Researcher: The target is a CARD domain-containing protein from Ignisphaera aggregans: MVKRKRDRLSILFDILKALSEEPQNPTKLAVLVNMPYDRLKKILDELVEKGLLQYEEQGRVRIYSLSKDGCKVYEELRRVRKVLQDYGLLD

The starting antibody Fv, with heavy (HC) and light (LC) chains each numbered sequentially, is: VH: EVQLVQSGAEVKKPGESLKISCKGSGYTFTYFYIGWVRQMPGKGLEWMGIINAKDLSTRYSPSFQGQVTISADKSISTAYLQWSSLKASDTAMYYCAREMYNRDAFEFWGQGTLVTVSS VL: DIVMTQSPDSLAVSLGERATINCKSSQSVYDSKDGLNDLAWYQQKPGQPPKLLIYWADIQLSGVPDRFSGSGSGTDFTLTISSLQAEDVAVYYCQQSYNDPWTFGQGTKVEIK

Here is the predicted structure of the unmutated complex.
């Protein structure tokens, strides 16, 4: 197997980036961030507990979104990634 | 790709009614507010109000409260701005714009609808 | 209503030079709950809709050139174009979203000297 595993920071960034664009159900989010549902669910639960995400129930489906704090964290990550990319230290 | 496409330019007479449209695509329409912004010829930008596309609730600038109606049809992802009786002073460019999620700024804008009201 | 006042009303700057636009609100647009200023900057070129450049006073929208930066807090805000390019000729607006109605500044026209 030659497939590279994303580190935790990259996974967090991908989730926050997708949710910064619009709210998502976890099934669609799993596809957007290329992650198995069960693994994504554990991360989403943690992010809600820490106040970076929130969700609303629509029938039997949760719709996740960034809280204001989650938006702030995403923007800080995006800024840092841009700086590193400008120096050629990230792809 | 997120797009907002507005209905075409209108030439009207005072007292006529008008309803202009703003069709959203490339995103989930019901997750966002749509705002309307007026720009009178040679003037700046004026926030008219917004509609929550999920529950259709509206907020109006006091300057436009009772002067226009903001509405939406979720089934066709379209927001509307309408007048029951146009005045010459309604001559302006009208933009619809979608808020950037949870950031209270207008990220995506329609191309504008020019409304000309003259006798 | 929160009145947004920009200065100057118009500005002529040589290519490659720095342009500075100021925006003052009649009351603070700083939200102490989240530590953010509810202040945005837009660019509008003739015949085009406005384009968002900066939100939360100093956050550059993705895809906006690095030469555009925002600063300030509370009631006093600045948009800086570090090296003016020909395509930057436009009218620039600040906007507060702290209170309804949301209000724009009167605009600052930027031209090549």
């Amino acid at each position: 197997m030659v497939k590279r595993k994303r580190d935790r920071l990259s996974i967090l960034f991908d989730i926050l980036k997708a949710l910064s664009e619009e709210p998502q159900n976890p099934t669609k989010l799993a596809v957007l961030v290329n992650m198995p549902y069960d693994r994504l669910k554990k991360i989403l639960d943690e992010l809600v507990e820490k106040g970076l995400l929130q969700y609303e129930e629509q029938g039997r489906v949760r719709i996740y979104s960034l809280s204001k704090d989650g938006c702030k964290v995403y923007e800080e990550l995006r800024r840092v990634r841009k700086v590193l990319q400008d120096y050629g230290l990230l792809d | 790709e997120v797009q907002l496409v507005q209905s075409g330019a209108e030439v009207k007479k005072p007292g006529e009614s008008l309803k202009i449209s703003c069709k959203g695509s490339g995103y989930t329409f019901t997750y966002f507010y749509i705002g309307w912004v007026r720009q009178m010829p040679g003037k700046g930008l004026e926030w008219m109000g917004i509609i929550n596309a999920k529950d259709l609730s509206t907020r109006y600038s006091p300057s436009f409260q009772g002067q226009v109606t903001i509405s939406a049809d979720k089934s066709i992802s379209t927001a509307y701005l309408q007048w029951s009786s146009l005045k010459a002073s309604d001559t302006a460019m009208y933009y619809c714009a979608r808020e950037m999620y949870n950031r209270d700024a207008f990220e995506f804008w329609g191309q504008g609808t020019l409304v000309t009201v003259s006798s | 209503d929160i009145v947004m006042t920009q200065s100057p009303d118009s500005l002529a700057v040589s290519l490659g030079e720095r342009a500075t636009i100021n925006c003052k609100s009649s009351q603070s647009v700083y939200d102490s709950k989240d530590g953010l200023n509810d202040l945005a900057w837009y660019q509008q070129k003739p015949g085009q809709p406005p384009k968002l450049l900066i939100y939360w006073a100093d956050i550059q929208l993705s895809g906006v050139p690095d030469r555009f930066s925002g600063s300030g807090s509370g009631t006093d805000f600045t948009l800086t174009i570090s090296s003016l390019q020909a395509e930057d000729v436009a009218v620039y607006y600040c906007q507060q979203s702290y209170n309804d109605p949301w209000t724009f500044g009167q605009g600052t026209k930027v031209e090549i000297k």

Modeller: All structures and outcomes here are computed, not measured in experiments.

Researcher: The first candidate changes LC isoleucine 59 to leucine. The isoleucine rests against the target's Glu75. Weaker or stronger?

Modeller: Neither, by prediction, so the starting sequence remains the working design. Leucine makes the same contact, probably because it is just as large and nonpolar. LC Asp58 gains a salt bridge to the target's Arg79, to little apparent effect.

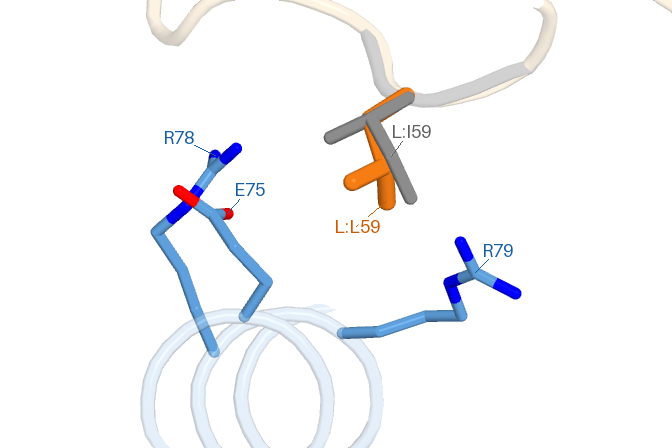
LC isoleucine 59 to leucine near the target's Glu75, Arg78 and Arg79, with the old side chain gray, the new one orange and target residues blue. Here and below, any dashes link polar atoms that lie close in one sampled model; the text follows the consensus of the predictions, so the two can differ.

Researcher: Any benefit from HC asparagine 102 to aspartate with LC tyrosine 55 to phenylalanine? The asparagine hydrogen-bonds to the backbone of target Leu66, and the tyrosine lies against target Glu75 and hydrogen-bonds to it.

Modeller: No predicted benefit or harm, so neither is kept. The aspartate trades its bond for a salt bridge and backbone hydrogen bond to target Lys68, plus contact with Cys71. Phenylalanine still meets Glu75 but lacks the bonding hydroxyl. Gains and losses may cancel.

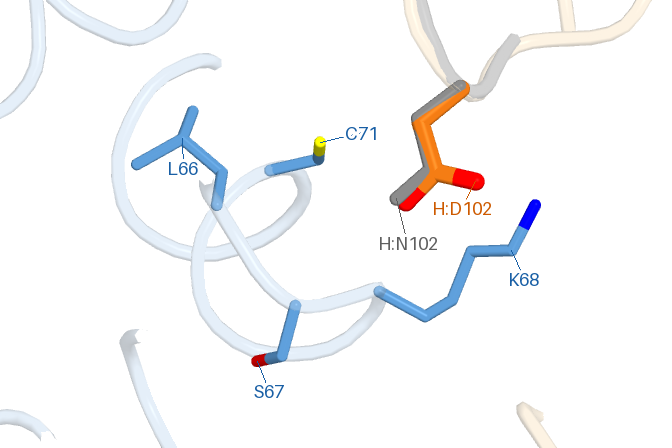
HC asparagine 102 to aspartate, with the target's Leu66, Lys68 and Cys71.

Researcher: Take HC tyrosine 31 to serine with HC lysine 54 to arginine. The tyrosine covers target Glu22 and Pro23, and the lysine forms a salt bridge with target Glu56. True or false: this candidate binds less tightly than the working design.

Modeller: True, as predicted, and it is dropped. Arginine keeps the salt bridge, while serine touches only Pro23. Losing the ring is the likelier cause, though the pairing leaves that open.

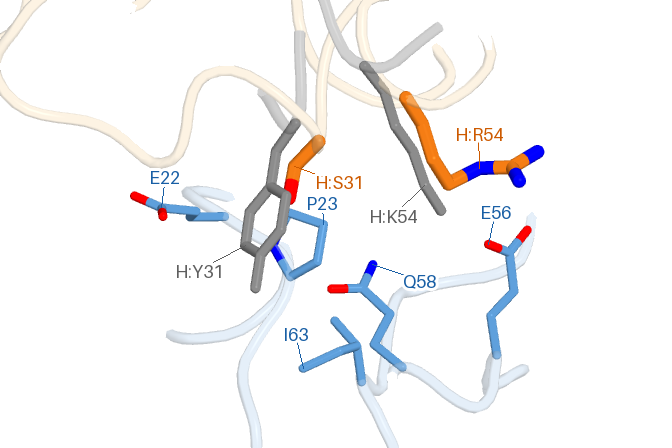
HC tyrosine 31 to serine and lysine 54 to arginine, with the target's Glu22, Pro23 and Glu56.

Researcher: What about HC arginine 103 to asparagine with LC serine 62 to glutamine? On the target, the arginine pairs with Glu75, contacts Cys71 and hydrogen-bonds to Ser20's backbone, while the serine grazes Arg78. Weaker or stronger?

Modeller: Predicted weaker, so we discard it. The short, neutral asparagine holds no lasting contact. Glutamine hydrogen-bonds to target Tyr74 and leans on Arg78, and HC Asn102 meets target Lys68, but these probably cannot replace the arginine's interactions.

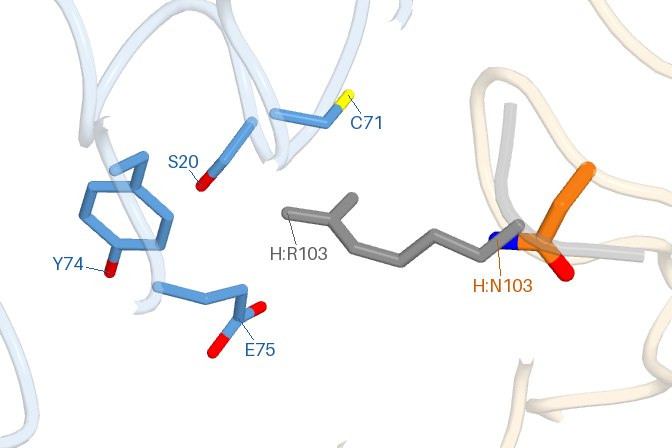
HC arginine 103 to asparagine, with the target's Ser20, Cys71 and Glu75.

Researcher: Does it help to change HC asparagine 102 to leucine and LC glycine 35 to lysine? The asparagine has its backbone bond to target Leu66, and the glycine has no steady contact.

Modeller: Yes, there is a predicted benefit, and this becomes the working design. Leucine settles against target Leu66 and Cys71, although HC Arg103 loses its Cys71 contact. The lysine only brushes target Lys72. Covering a nonpolar patch plausibly outweighs the lost hydrogen bond, but neither substitution appears alone.

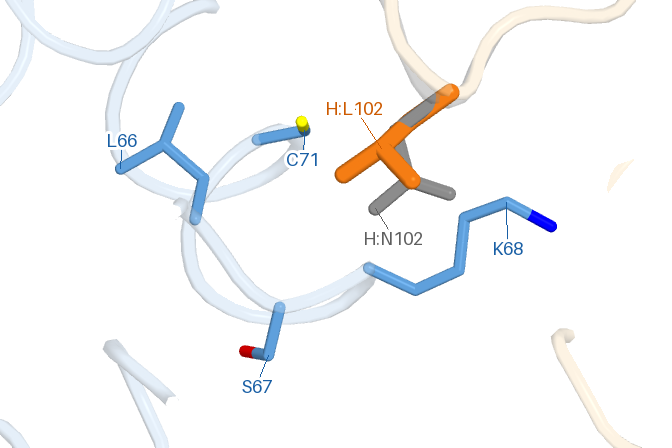
HC asparagine 102 to leucine, with the target's Leu66, Ser67, Lys68 and Cys71.

Researcher: Consider HC tyrosine 31 to phenylalanine, where the tyrosine now rests on target Pro23. True or false: binding weakens.

Modeller: False; predicted binding is roughly equal, and tyrosine stays. Phenylalanine sits on Pro23 too, suggesting that the hydroxyl is dispensable.

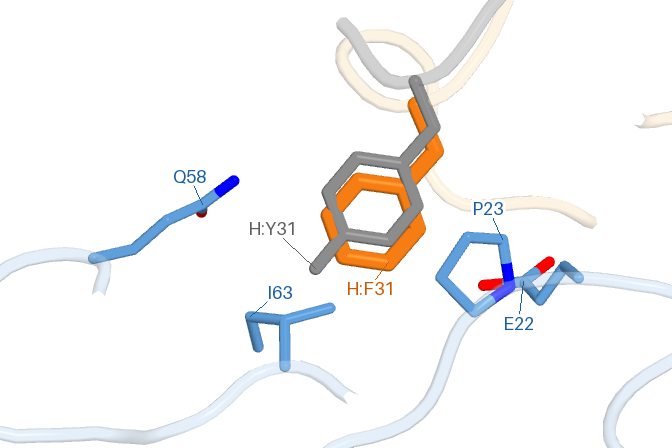
HC tyrosine 31 to phenylalanine, with the target's Glu22 and Pro23.

Researcher: Next come HC threonine 28 to arginine and HC phenylalanine 32 to arginine. Threonine hydrogen-bonds to target Glu22 through both backbone and side chain, and phenylalanine presses against that same glutamate. Stronger or weaker?

Modeller: Weaker in the model, so both are left behind. HC Arg28 merely touches Glu22, and HC Arg32 bonds to the backbone of target Glu21. HC Tyr101 shifts its packing from target Pro23 and Ser65 to Leu66, bonding there and to Gln54, while HC Leu102 loses Leu66. Neither arginine forms a salt bridge, so close fit may matter more here than opposite charge.

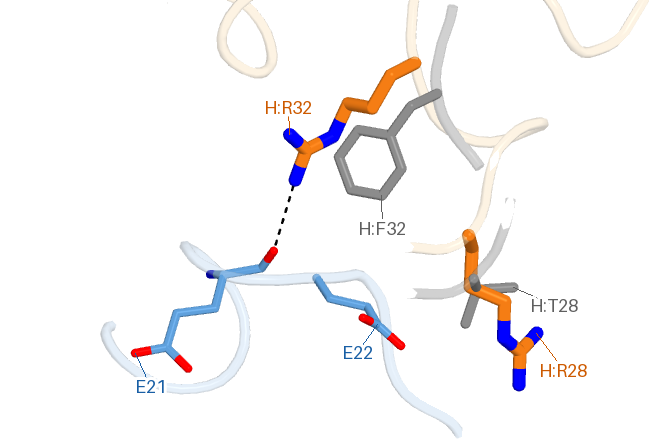
HC threonine 28 and phenylalanine 32 each to arginine, with the target's Glu21 and Glu22.

Researcher: Another candidate combines HC arginine 103 to aspartate with LC aspartate 34 to glutamate, LC tyrosine 55 to phenylalanine and LC leucine 61 to isoleucine. On the target, the arginine bonds to Ser20 and Glu75, the aspartate to Lys68 and Lys72, and the tyrosine to Glu75, while the leucine skims Arg78. Any benefit?

Modeller: None. It is a large predicted liability and is rejected. No reliable bound arrangement emerges, so the new contacts are unknown. Putting a negative charge near Glu75 could be repulsive, but the blame cannot be assigned to one substitution.

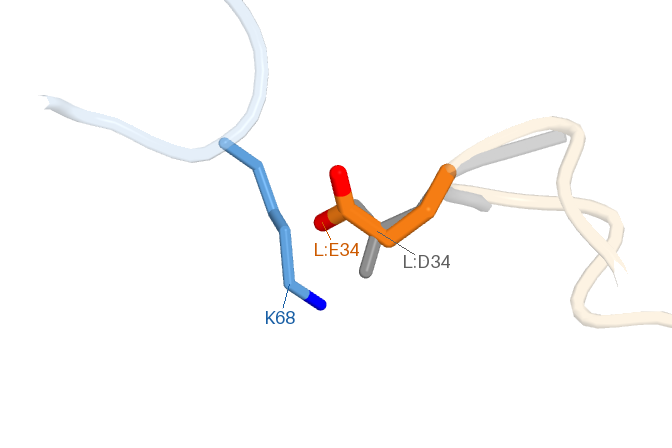
LC aspartate 34 to glutamate near the target's Lys68, with the variant overlaid on the earlier design's pose.

Researcher: Suppose we change HC tyrosine 31 to leucine, at the contact with target Pro23. True or false: it binds less tightly.

Modeller: True, according to the prediction, so tyrosine remains. Leucine still touches Pro23, so the contacts alone don't explain it. Taken with the serine and phenylalanine candidates, it suggests that a flat aromatic face suits the proline ring best.

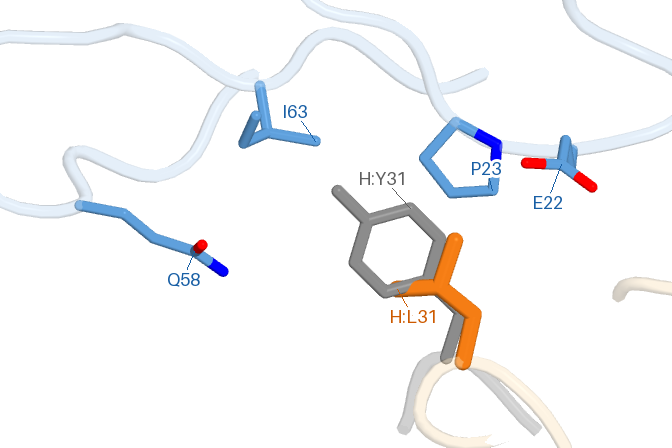
HC tyrosine 31 to leucine, with the target's Glu22 and Pro23.

Researcher: And HC arginine 103 to histidine, where arginine bonds to the target's Ser20 backbone and Glu75? Weaker or stronger?

Modeller: Computed binding is weaker, and arginine stays. Histidine touches target Cys71 but makes neither bond. Being shorter and mostly uncharged, it probably cannot pair with Glu75, a shortcoming that asparagine and aspartate would share.

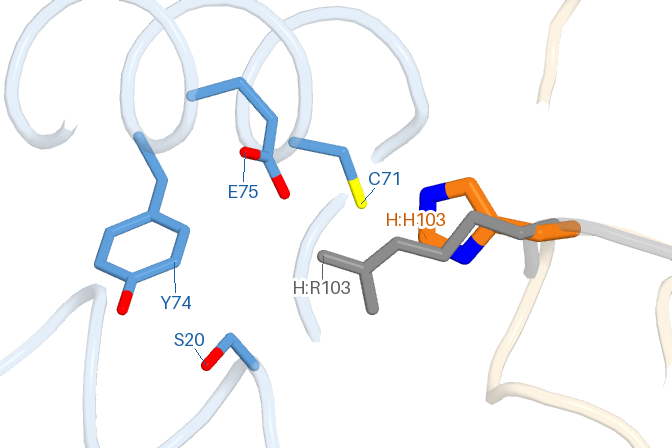
HC arginine 103 to histidine, with the target's Ser20, Cys71 and Glu75.

Researcher: Is anything gained from HC tyrosine 101 to proline? The tyrosine lies against target Pro23 and Ser65 and hydrogen-bonds to the serine.

Modeller: Yes, a predicted gain, and we carry it forward. Proline has no steady target contact, but other residues adjust. HC Phe32 reaches target Pro23, HC Leu102 exchanges target Leu66 for Lys68, and HC Arg103 regains target Cys71. Proline restricts the backbone, which may hold this loop in a useful shape.

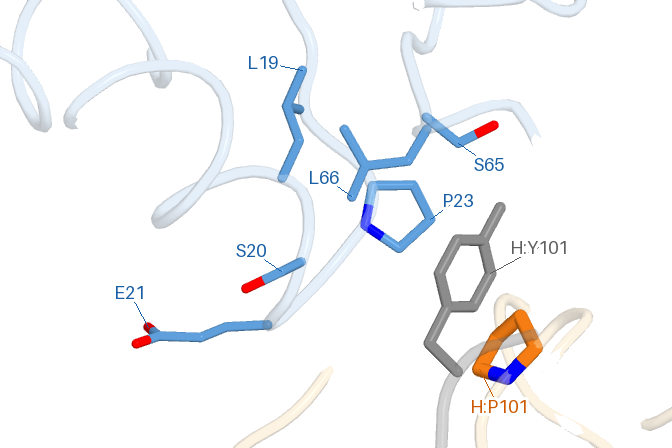
HC tyrosine 101 to proline, with the target's Pro23, Ser65 and Leu66.

Researcher: Now take HC threonine 30 to lysine, HC tyrosine 33 to proline, HC leucine 56 to glycine and LC aspartate 38 to leucine. None of the old residues steadily touches the target. True or false: binding loosens.

Modeller: False; it is predicted to tighten, and all four join the working design. The lysine just grazes target Gln58, the others still lack steady contacts, and HC Phe32 loses target Pro23. The contacts don't account for the gain, though altered loop shapes might.

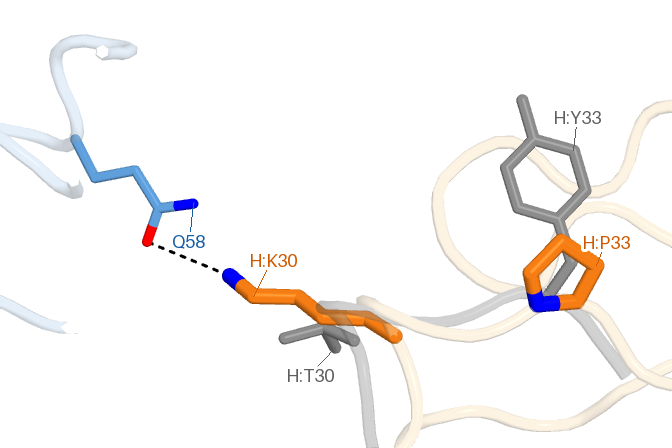
HC threonine 30 to lysine and tyrosine 33 to proline, with the target's Gln58.

Researcher: Weaker or stronger with HC tyrosine 27 to phenylalanine? The tyrosine only brushes target Glu22.

Modeller: Neither, in the model, so tyrosine is retained. Phenylalanine makes the same glancing contact, and the hydroxyl seems to contribute little.

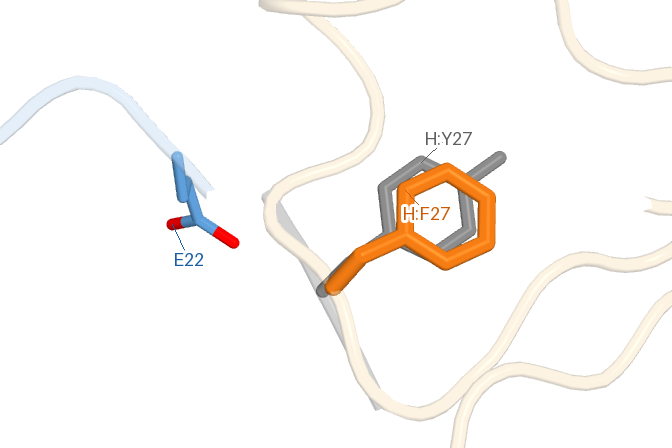
HC tyrosine 27 to phenylalanine, with the target's Glu22.

Researcher: Any benefit from HC proline 101 to tyrosine, given that proline has no steady contact?

Modeller: None. The reversal is a predicted liability, so proline stays. Tyrosine recovers its contacts with target Pro23 and Ser65, and HC Arg103 bonds to target Ser20 again, but HC Leu102 loses target Lys68. This supports the idea that loop shape outweighs direct contact at this position.

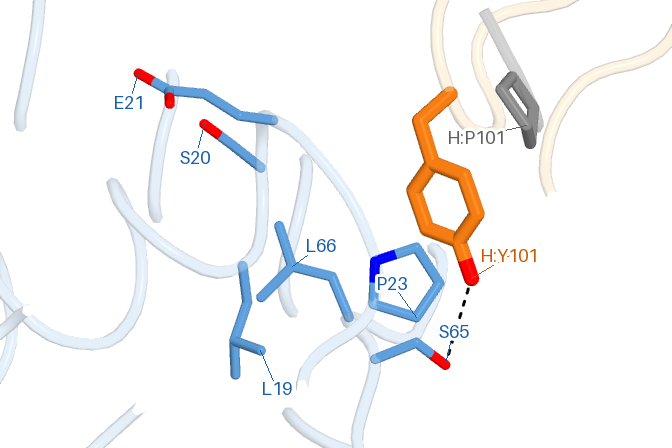
HC proline 101 to tyrosine, with the target's Ser20, Pro23 and Ser65.

Researcher: Consider LC leucine 36 to valine with LC serine 62 to isoleucine. Leucine spans target Lys68 and Lys72, and serine grazes target Arg78. True or false: binding weakens.

Modeller: True, by prediction, and neither is adopted. Isoleucine rests against Arg78, but valine reaches only Lys72. It may be too short to cover both lysines' hydrocarbon stems, though enlarging LC position 62 could also contribute.

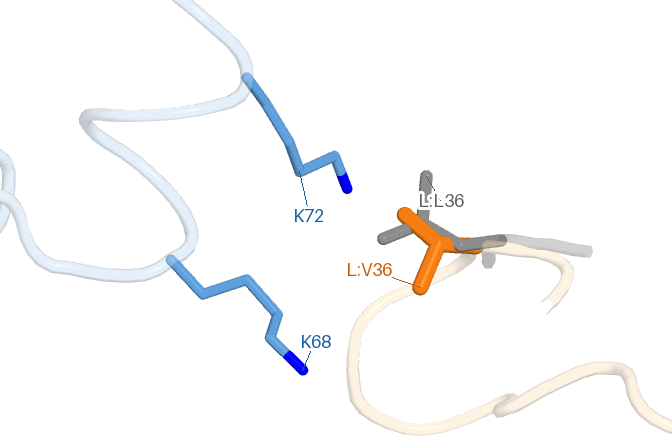
LC leucine 36 to valine, with the target's Lys68 and Lys72.

Researcher: Which design is best overall?

Modeller: The one carrying HC Lys30, Pro33, Gly56, Pro101 and Leu102 with LC Lys35 and Leu38. It has a confidently modelled interface and far better predicted binding than the start: VH: EVQLVQSGAEVKKPGESLKISCKGSGYTFKYFPIGWVRQMPGKGLEWMGIINAKDGSTRYSPSFQGQVTISADKSISTAYLQWSSLKASDTAMYYCAREMPLRDAFEFWGQGTLVTVSS VL: DIVMTQSPDSLAVSLGERATINCKSSQSVYDSKDKLNLLAWYQQKPGQPPKLLIYWADIQLSGVPDRFSGSGSGTDFTLTISSLQAEDVAVYYCQQSYNDPWTFGQGTKVEIK

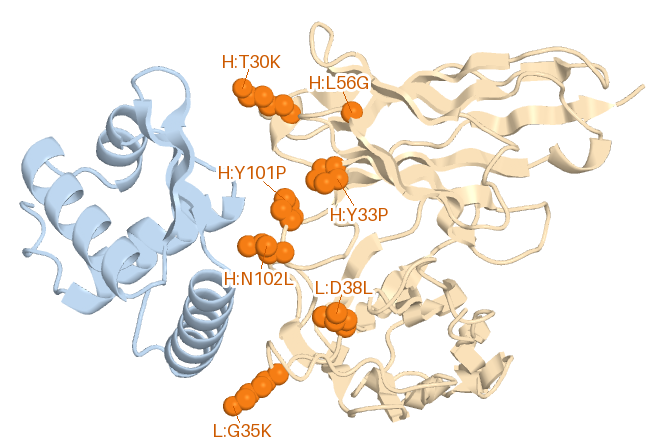
The final complex, with the target pale blue, the binder pale orange and side chains that differ from the start as orange spheres.

Researcher: What does this target want from a binder?

Modeller: The predictions favor nonpolar cover for the target's helix around Lys68, Cys71 and Lys72, supplied by HC Leu102, LC Leu36 and LC Trp56. They favor a long, positive side chain at HC 103 for target Glu75, and proline at HC 101. At the target's Glu22 and Pro23 loop, they favor an aromatic ring at HC 31, alongside HC Thr28's hydrogen bonds and HC Phe32's packing. The final model also retains salt bridges from HC Lys54, LC Asp34 and LC Asp66 to target Glu56, Lys68 and Lys82, respectively.

They argue against short or acidic residues at HC 103, losing the ring at HC 31, paired arginines at HC 28 and 32, and possibly shortening LC 36. Extra contacts alone do not reliably improve predicted binding.